Target, a STAS/SEC14 domain-containing protein from unclassified Sphingobacteriales: MNVIIHHEKFKLSVLEDSHLQLSVSGDLHQLEVESIFIGLEQGLEQLRRADGKKVLLADVTKLADVHASGRRVVFLRLYNLGFDRIACFGRTSYIKYLIQFIIIGLRMSDRIRYFESEAAAREWLNS
Starting binder, a 65-residue minibinder: MSLEEELEKAARKYLKKSPNPFDIFEAAYYVFRRALEEFNDDEETAEELFKILKELFKEFLEELE

The two are predicted to dock like this:
């Protein structure tokens, strides 16, 4: 697994034959979210799945908030990266609902799901 | 006034004059956050508020088309 970002609030790695793996914590603003997207682009260039699909596992368990400036970056950047599947996992919290609103706004309901456990998220990604 | 009507009124209050899809998302999410803070911040309340605001959010997006 190759580490692309090692930051106090977020870590991004590539398992080349499988998926990008992201974890995030704390409060995210524009600069943090932009850095994550730069890393996601770099990780997608390294991903070598046999089926050619773009797959992300995102741990948002420790995510406290994404501020409006960061949410705007998500709306501008996420759809165009072309992910086939994104599995998010974390606690039952308002972050669950934030992600669900984003999924609806970006019209990605068939490609992004939120799970309350890592095991369920990994199962869906591999199904 | 029903809860649905109160939430719609609040969401429209935060909309800008010529909202884009991000503005509509922000209005729905902000109203969700504010309502959850005013009610008990529990899962059942959050689910009820989300169901209402999700449909309003979709309706507002369709009005742009």
């Amino acid at each position: 697994m190759n580490v692309i970002i090692h930051h106090e609030k977020f870590k991004l790695s590539v398992l080349e034959d499988s998926h990008l793996q992201l974890s995030v914590s704390g409060d995210l603003h524009q600069l943090e979210v932009e850095s994550i997207f730069i890393g996601l682009e770099q990780g997608l260039e390294q991903l070598r799945r046999a089926d050619g699909k773009k797959v992300l596992l995102a741990d948002v368990t420790k995510l406290a908030d994404v501020h409006a400036s960061g949410r705007r970056v998500v709306f501008l950047r996420l759809y165009n990266l072309g992910f086939d599947r994104i599995a998010c996992f974390g606690r039952t919290s308002y972050i669950k609902y934030l992600i669900q609103f984003i999924i609806i706004g970006l019209r990605m309901s068939d490609r992004i799901r939120y799970f309350e456990s890592e095991a369920a998220a990994r199962e869906w990604l591999n199904s | 006034m029903s809860l649905e009507e109160e939430l719609e009124k609040a969401a429209r209050k935060y909309l800008k004059k010529s909202p884009n899809p991000f503005d509509i998302f922000e209005a729905a999410y902000y109203v969700f956050r504010r309502a959850l803070e005013e009610f008990n911040d529990d899962e059942e309340t959050a689910e009820e508020l989300f169901k209402i605001l999700k449909e309003l959010f979709k309706e507002f997006l369709e009005e742009l088309e």

The binder sat on a mostly helical patch of the target. At its center were greasy and aromatic residues: Phe75, Tyr97, Leu98, Phe101, Ile102 and Ile104, with Gly105 beside them. Positive charges lay among and around them: Arg71, Arg72, Lys96 and, in a loop, Arg107. The binder met this patch with its second and third helices. Phe22, Phe25, Tyr29 and Phe32 came from helix 2, and Phe50, Leu53 and Phe57 from helix 3. Acidic residues reached the charges, with Glu26 pairing with Arg71 and Glu65 with Arg107.

Every structure and every effect on binding described here was computed, not measured in a laboratory. Each mutant was compared with the parent, the best design so far, and replaced it only if predicted to bind better.

Mutant 1: F32Y

Binding-wise, the F32Y mutant was predicted to be severely impaired, so the starting design remained the parent. Phe32, on helix 2, had lain against the target's Tyr97 and Phe101. Tyr32 could not be placed with confidence, so its contacts cannot be described. Tyrosine is phenylalanine plus a polar hydroxyl, and a likely reason is that this greasy spot accommodated the hydroxyl poorly.

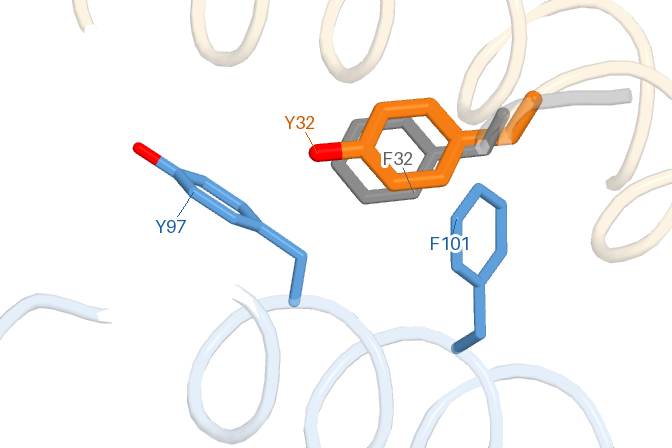
Close-up of F32Y with target residues Tyr97 and Phe101; the old side chain is gray, the new one orange and the target blue. Throughout, dashed lines are the polar contacts of just the one model drawn; a bond that most other predictions lack is treated as absent in the text.

Mutant 2: F57L

A mutation was made on helix 3 of the binder: F57L. The predicted outcome for binding was a large improvement, and F57L was carried forward. Phe57 had touched Phe101, Ile104 and Gly105, while Leu57 kept only Ile104. Elsewhere, the binder's Glu43 gained a hydrogen bond to Tyr97, and its Leu61 packed on Gly105 and made a backbone hydrogen bond to Arg107. Perhaps the smaller leucine let the neighboring parts of helix 3 settle closer.

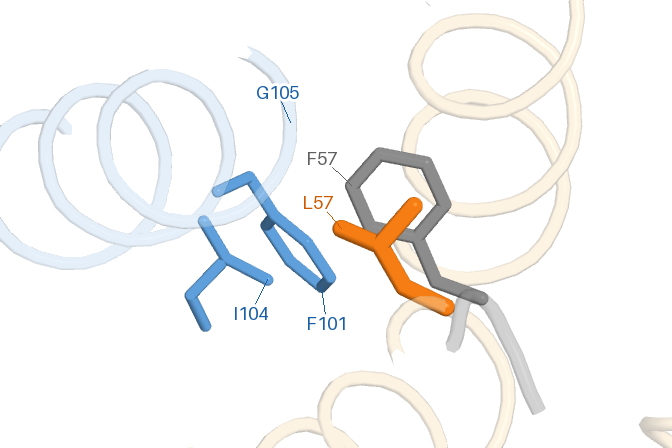
Close-up of F57L with target residues Phe101, Ile104 and Gly105.

Mutant 3: F25Y

Against the target, the F25Y mutant was predicted to perform worse than the parent, which stayed in place. Phe25, on helix 2, packed on Arg71, Phe75, Phe101 and Ile102. Tyr25 kept all four contacts and added a hydrogen bond to Arg71, while Glu43 lost its bond to Tyr97. The new bond evidently did not pay its way in the prediction, possibly because the hydroxyl brought polarity into a greasy pocket.

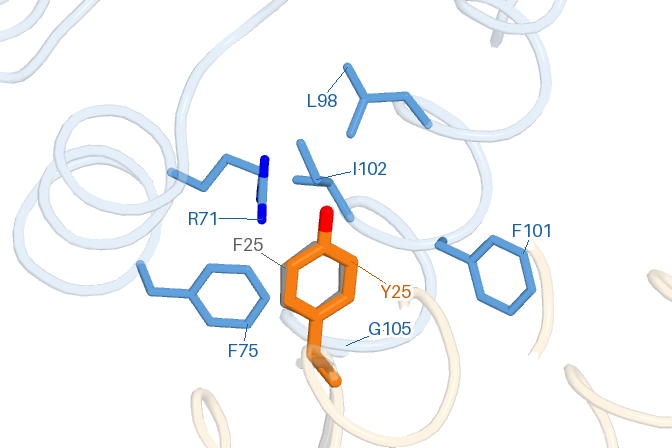
Close-up of F25Y with target residues Arg71, Phe75, Leu98, Phe101, Ile102 and Gly105.

Mutant 4: E65D

For the E65D mutant, predicted affinity for the target was higher than the parent's, and the mutation was kept. Residue 65 is the binder's last, in a loop. Glu65 had packed on Arg107 and formed a salt bridge with it. Asp65 carries the same charge on a shorter side chain, and in this model it only grazed the arginine. The contacts therefore do not explain the gain.

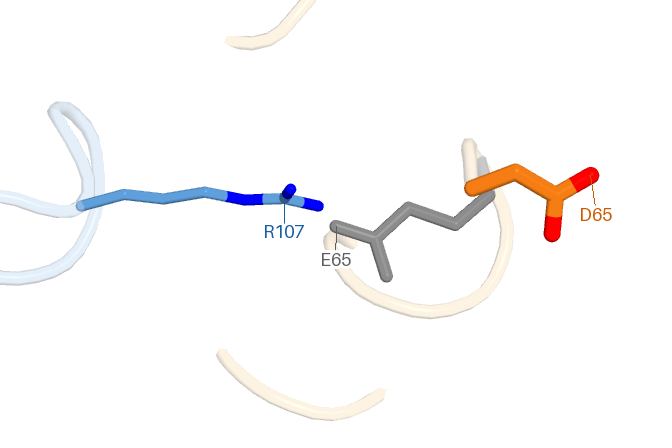
Close-up of E65D with target residue Arg107.

Mutant 5: R33E

Bottom line on R33E: predicted binding was essentially unaffected, and the parent stayed. Arg33, on helix 2, had sat near the target's Arg71, a pairing of like charges. Glu33 reversed the charge but held no steady contact with the target. A side chain that does not engage its surroundings has little to offer whatever its charge, which may be why nothing changed.

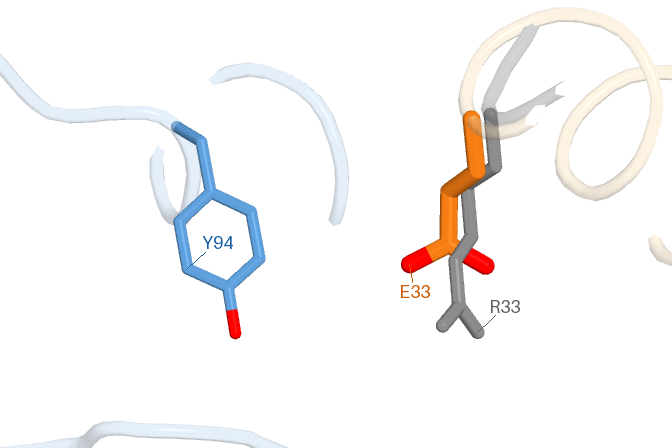
Close-up of R33E with target residue Tyr94.

Mutant 6: F25K

Binding-wise, the F25K mutant was predicted to be severely impaired, and the parent was retained. Phe25 packed on Arg71, Phe75, Leu98, Phe101 and Ile102. Lys25 had no reliable placement in the model. The likely problem is plain: a flexible, positively charged chain replaced an aromatic ring among greasy residues, with the positive Arg71 close by.

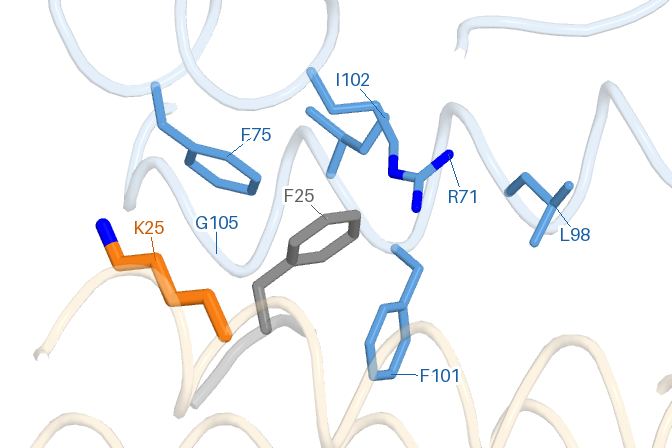
Close-up of F25K with target residues Arg71, Phe75, Leu98, Phe101, Ile102 and Gly105.

Mutant 7: L61I

A mutation was made near the end of helix 3: L61I. The predicted outcome for binding was a steep decline, and the parent was retained. Leu61 packed on Ile104, Gly105 and Arg107. Ile61 lost Ile104 but kept the other two, along with the backbone hydrogen bond to Arg107. Two contacts appeared elsewhere, Ala28 with Phe101 and Glu47 with Lys96, without rescuing the mutant. The two side chains are equally greasy and equal in size, so shape is the likelier culprit.

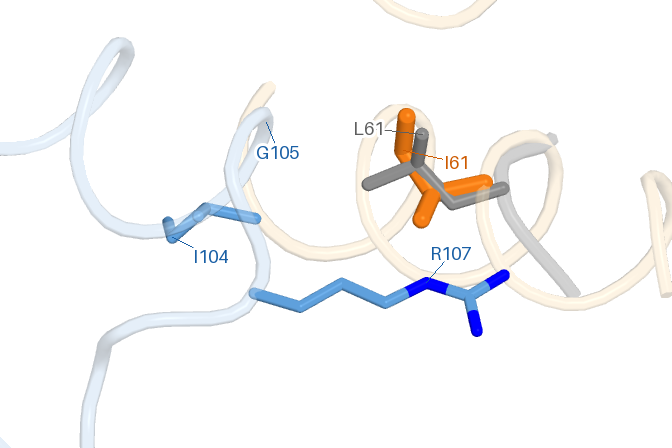
Close-up of L61I with target residues Ile104, Gly105 and Arg107.

Mutant 8: E62D

Against the target, the E62D mutant was predicted to perform on par with the parent, which was kept. Glu62, on helix 3, made only slight contact with Arg107, and Asp62 did the same. The charge was unchanged and neither side chain was much engaged, so a neutral result fits.

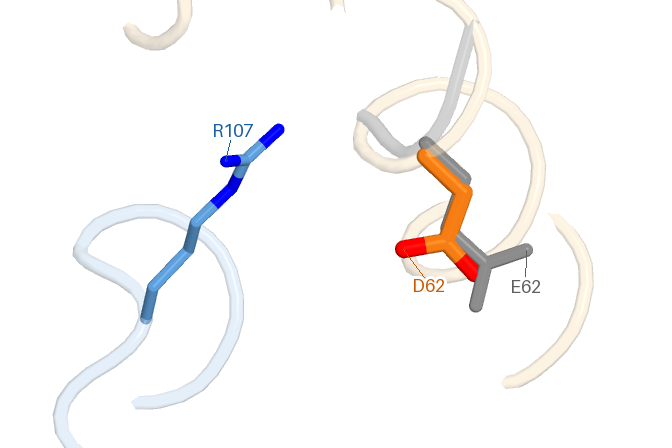
Close-up of E62D with target residue Arg107.

Mutant 9: F25L

For the F25L mutant, predicted affinity for the target was far lower than the parent's, and the mutation was dropped. Leu25 still packed on Phe75, Phe101 and Ile102 but lost Arg71 and Leu98. Nearby contacts were reshuffled: Glu47 took over the salt bridge to Lys96 from Glu43, Pro21 reached Phe75, Glu43 reached Thr92, and Leu61 no longer packed on Arg107. Leucine is greasy but smaller than phenylalanine and has no ring, so it probably filled this site less well.

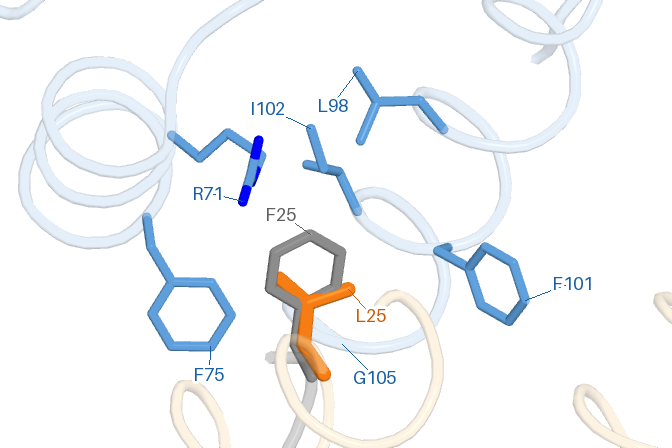
Close-up of F25L with target residues Arg71, Phe75, Leu98, Phe101, Ile102 and Gly105.

Mutant 10: A28I

Bottom line on A28I: predicted binding improved, and the mutation was carried forward. Ala28, on helix 2, had little more than a glancing contact with Phe101. Ile28 packed firmly on that ring, and Glu43 also came to rest against Tyr97. A larger greasy side chain beside an aromatic residue probably buried more of the surface.

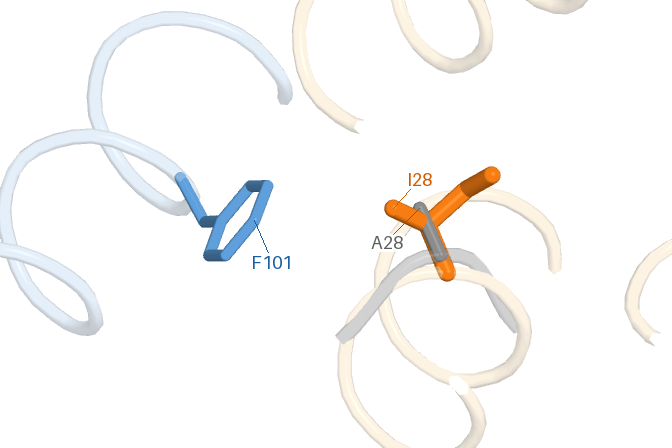
Close-up of A28I with target residue Phe101.

Mutant 11: D65N

Binding-wise, the D65N mutant was predicted to be about unchanged, so the parent stayed. In this parent, Asp65 was modelled in a salt bridge with Arg107. Asn65 has no charge and held no steady contact, and Glu43 lost its packing on Tyr97. Losing the salt bridge cost little in the prediction, which suggests that it contributed little at this chain end.

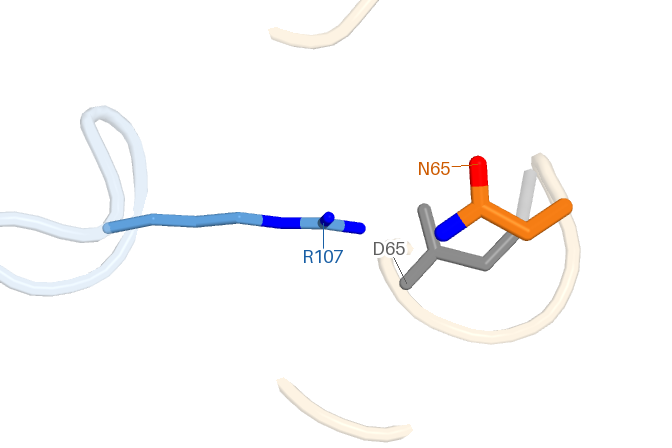
Close-up of D65N with target residue Arg107.

Mutant 12: F50L

A mutation was made in the middle of helix 3: F50L. The predicted outcome for binding was a severe decline, and the parent was kept. Phe50 packed on Tyr97, Gln100 and Phe101, whereas Leu50 lost Gln100. Glu43 also gave up its contacts with Lys96 and Tyr97, while Glu47 picked up Lys96 and Lys54 reached Phe101. The smaller side chain, lacking a ring, probably covered this aromatic surface less well.

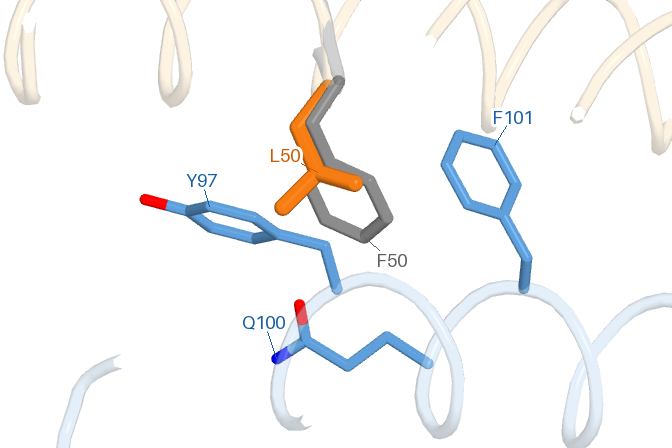
Close-up of F50L with target residues Tyr97, Gln100 and Phe101.

Mutant 13: D41A

Against the target, the D41A mutant was predicted to perform about as well as the parent, which stayed. Asp41, in the loop before helix 3, only brushed Tyr94. Ala41 made a hydrogen bond to Tyr94 through its backbone, while Glu43 lost its hydrogen bond to Tyr97 and its packing there. Those gains and losses may have roughly cancelled.

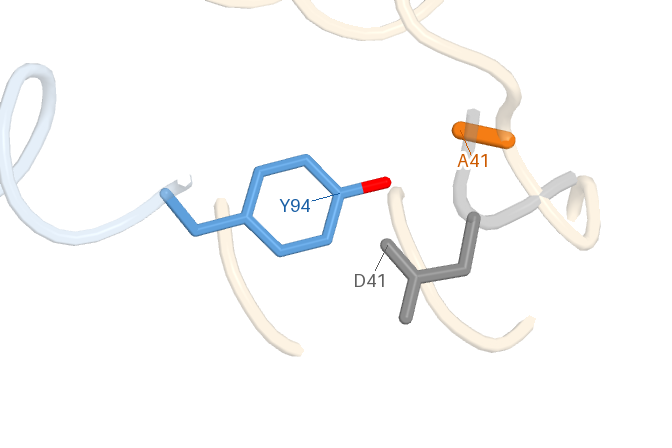
Close-up of D41A with target residue Tyr94.

Mutant 14: R33K

For the R33K mutant, predicted affinity for the target was similar to the parent's, and the parent was kept. Arg33 had made slight contact with Tyr94. Lys33 kept the positive charge and came near Arg71, a like charge, and Glu43 lost its packing on Tyr97. As with R33E, the likely reading is that this position had little influence.

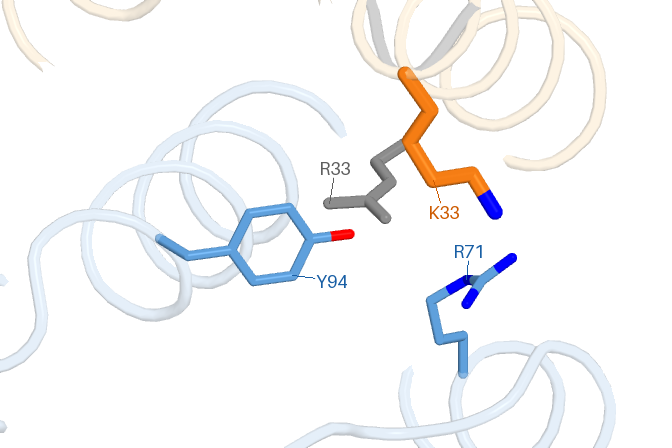
Close-up of R33K with target residues Arg71 and Tyr94.

Mutant 15: E62R

Bottom line on E62R: predicted binding was much the same, and the parent stayed. Arg62, like Glu62, touched Arg107 only lightly, despite the reversed charge. Phe25 gained packing on Leu98, and Asp41 gained hydrogen bonds to Tyr94, with no clear benefit. Residue 62 was probably too loosely engaged for its charge to matter.

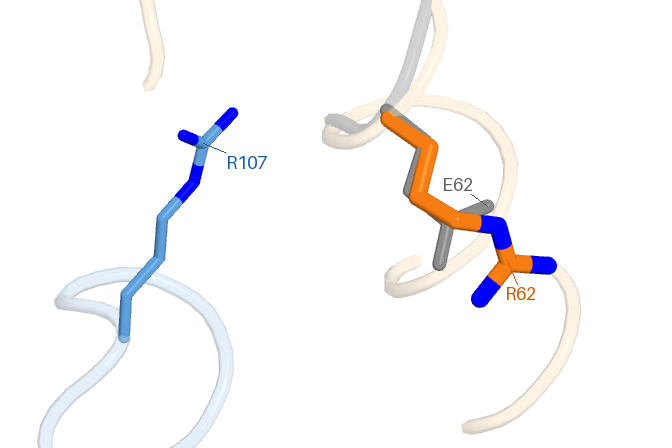
Close-up of E62R with target residue Arg107.

Mutant 16: F32W

Binding-wise, the F32W mutant was predicted to be about unchanged, and the parent was retained. Phe32 packed on Tyr97 and Phe101. Trp32 kept both and added Tyr94, while Glu47 also packed on Tyr97. The larger aromatic was accommodated, but its extra contacts brought no predicted gain, and the contacts do not show why.

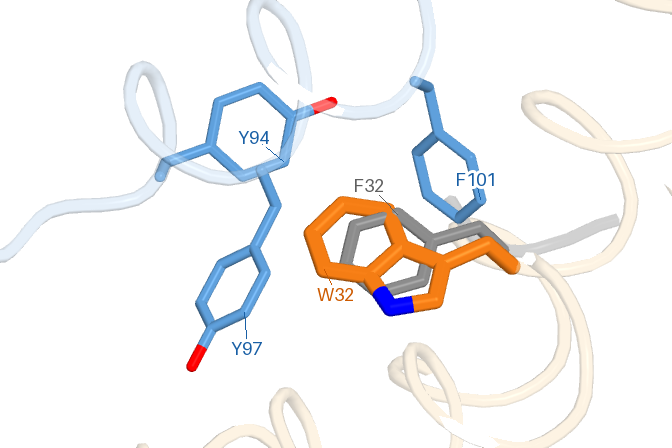
Close-up of F32W with target residues Tyr94, Tyr97 and Phe101.

The final design

The best design overall was the parent left standing after F57L, E65D and A28I, and it was predicted to bind far better than the starting binder.

Final binder: MSLEEELEKAARKYLKKSPNPFDIFEAIYYVFRRALEEFNDDEETAEELFKILKELLKEFLEELD

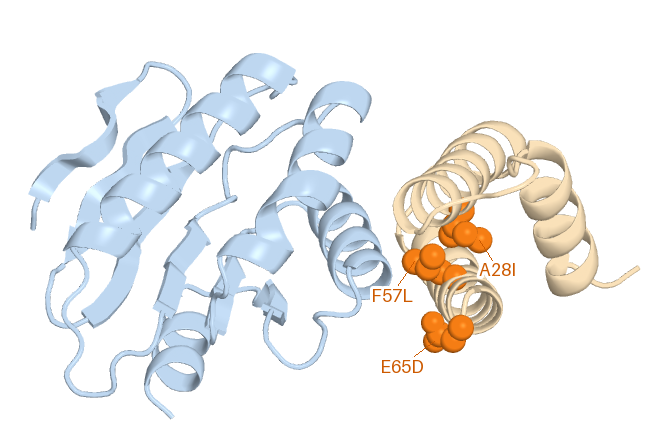
The whole final complex, with the target pale blue, the binder pale orange and the side chains that differ from the start shown as orange spheres.

What this target wants from a binder

The predictions favor a greasy, well-fitted core against Phe75, Tyr97, Phe101 and Ile104. Position 25 needs phenylalanine: tyrosine, leucine and lysine were all predicted to be worse, even when many contacts survived. Position 50 also favors phenylalanine over leucine. Position 32 took phenylalanine or tryptophan equally well but not tyrosine, so an aromatic ring alone is not enough.

Bigger is not always better. Position 28 gained from growing, alanine to isoleucine, while position 57 gained from shrinking, phenylalanine to leucine. At position 61, leucine was strongly preferred to isoleucine, so shape counts as well as greasiness.

Charge at the rim appears more forgiving. Positions 33 and 62 tolerated a reversal of charge, and position 41 tolerated its loss. At position 65, aspartate was favored over glutamate, yet asparagine did about as well as aspartate, so the salt bridge to Arg107 is a doubtful source of the gain. Glu26 and Glu43 faced Arg71 and Lys96 in the final model, but neither was mutated, so their worth is untested.

The predictions advise against putting polar or charged groups into the greasy center, trimming the phenylalanines at 25 and 50, and judging a mutation by its number of contacts alone.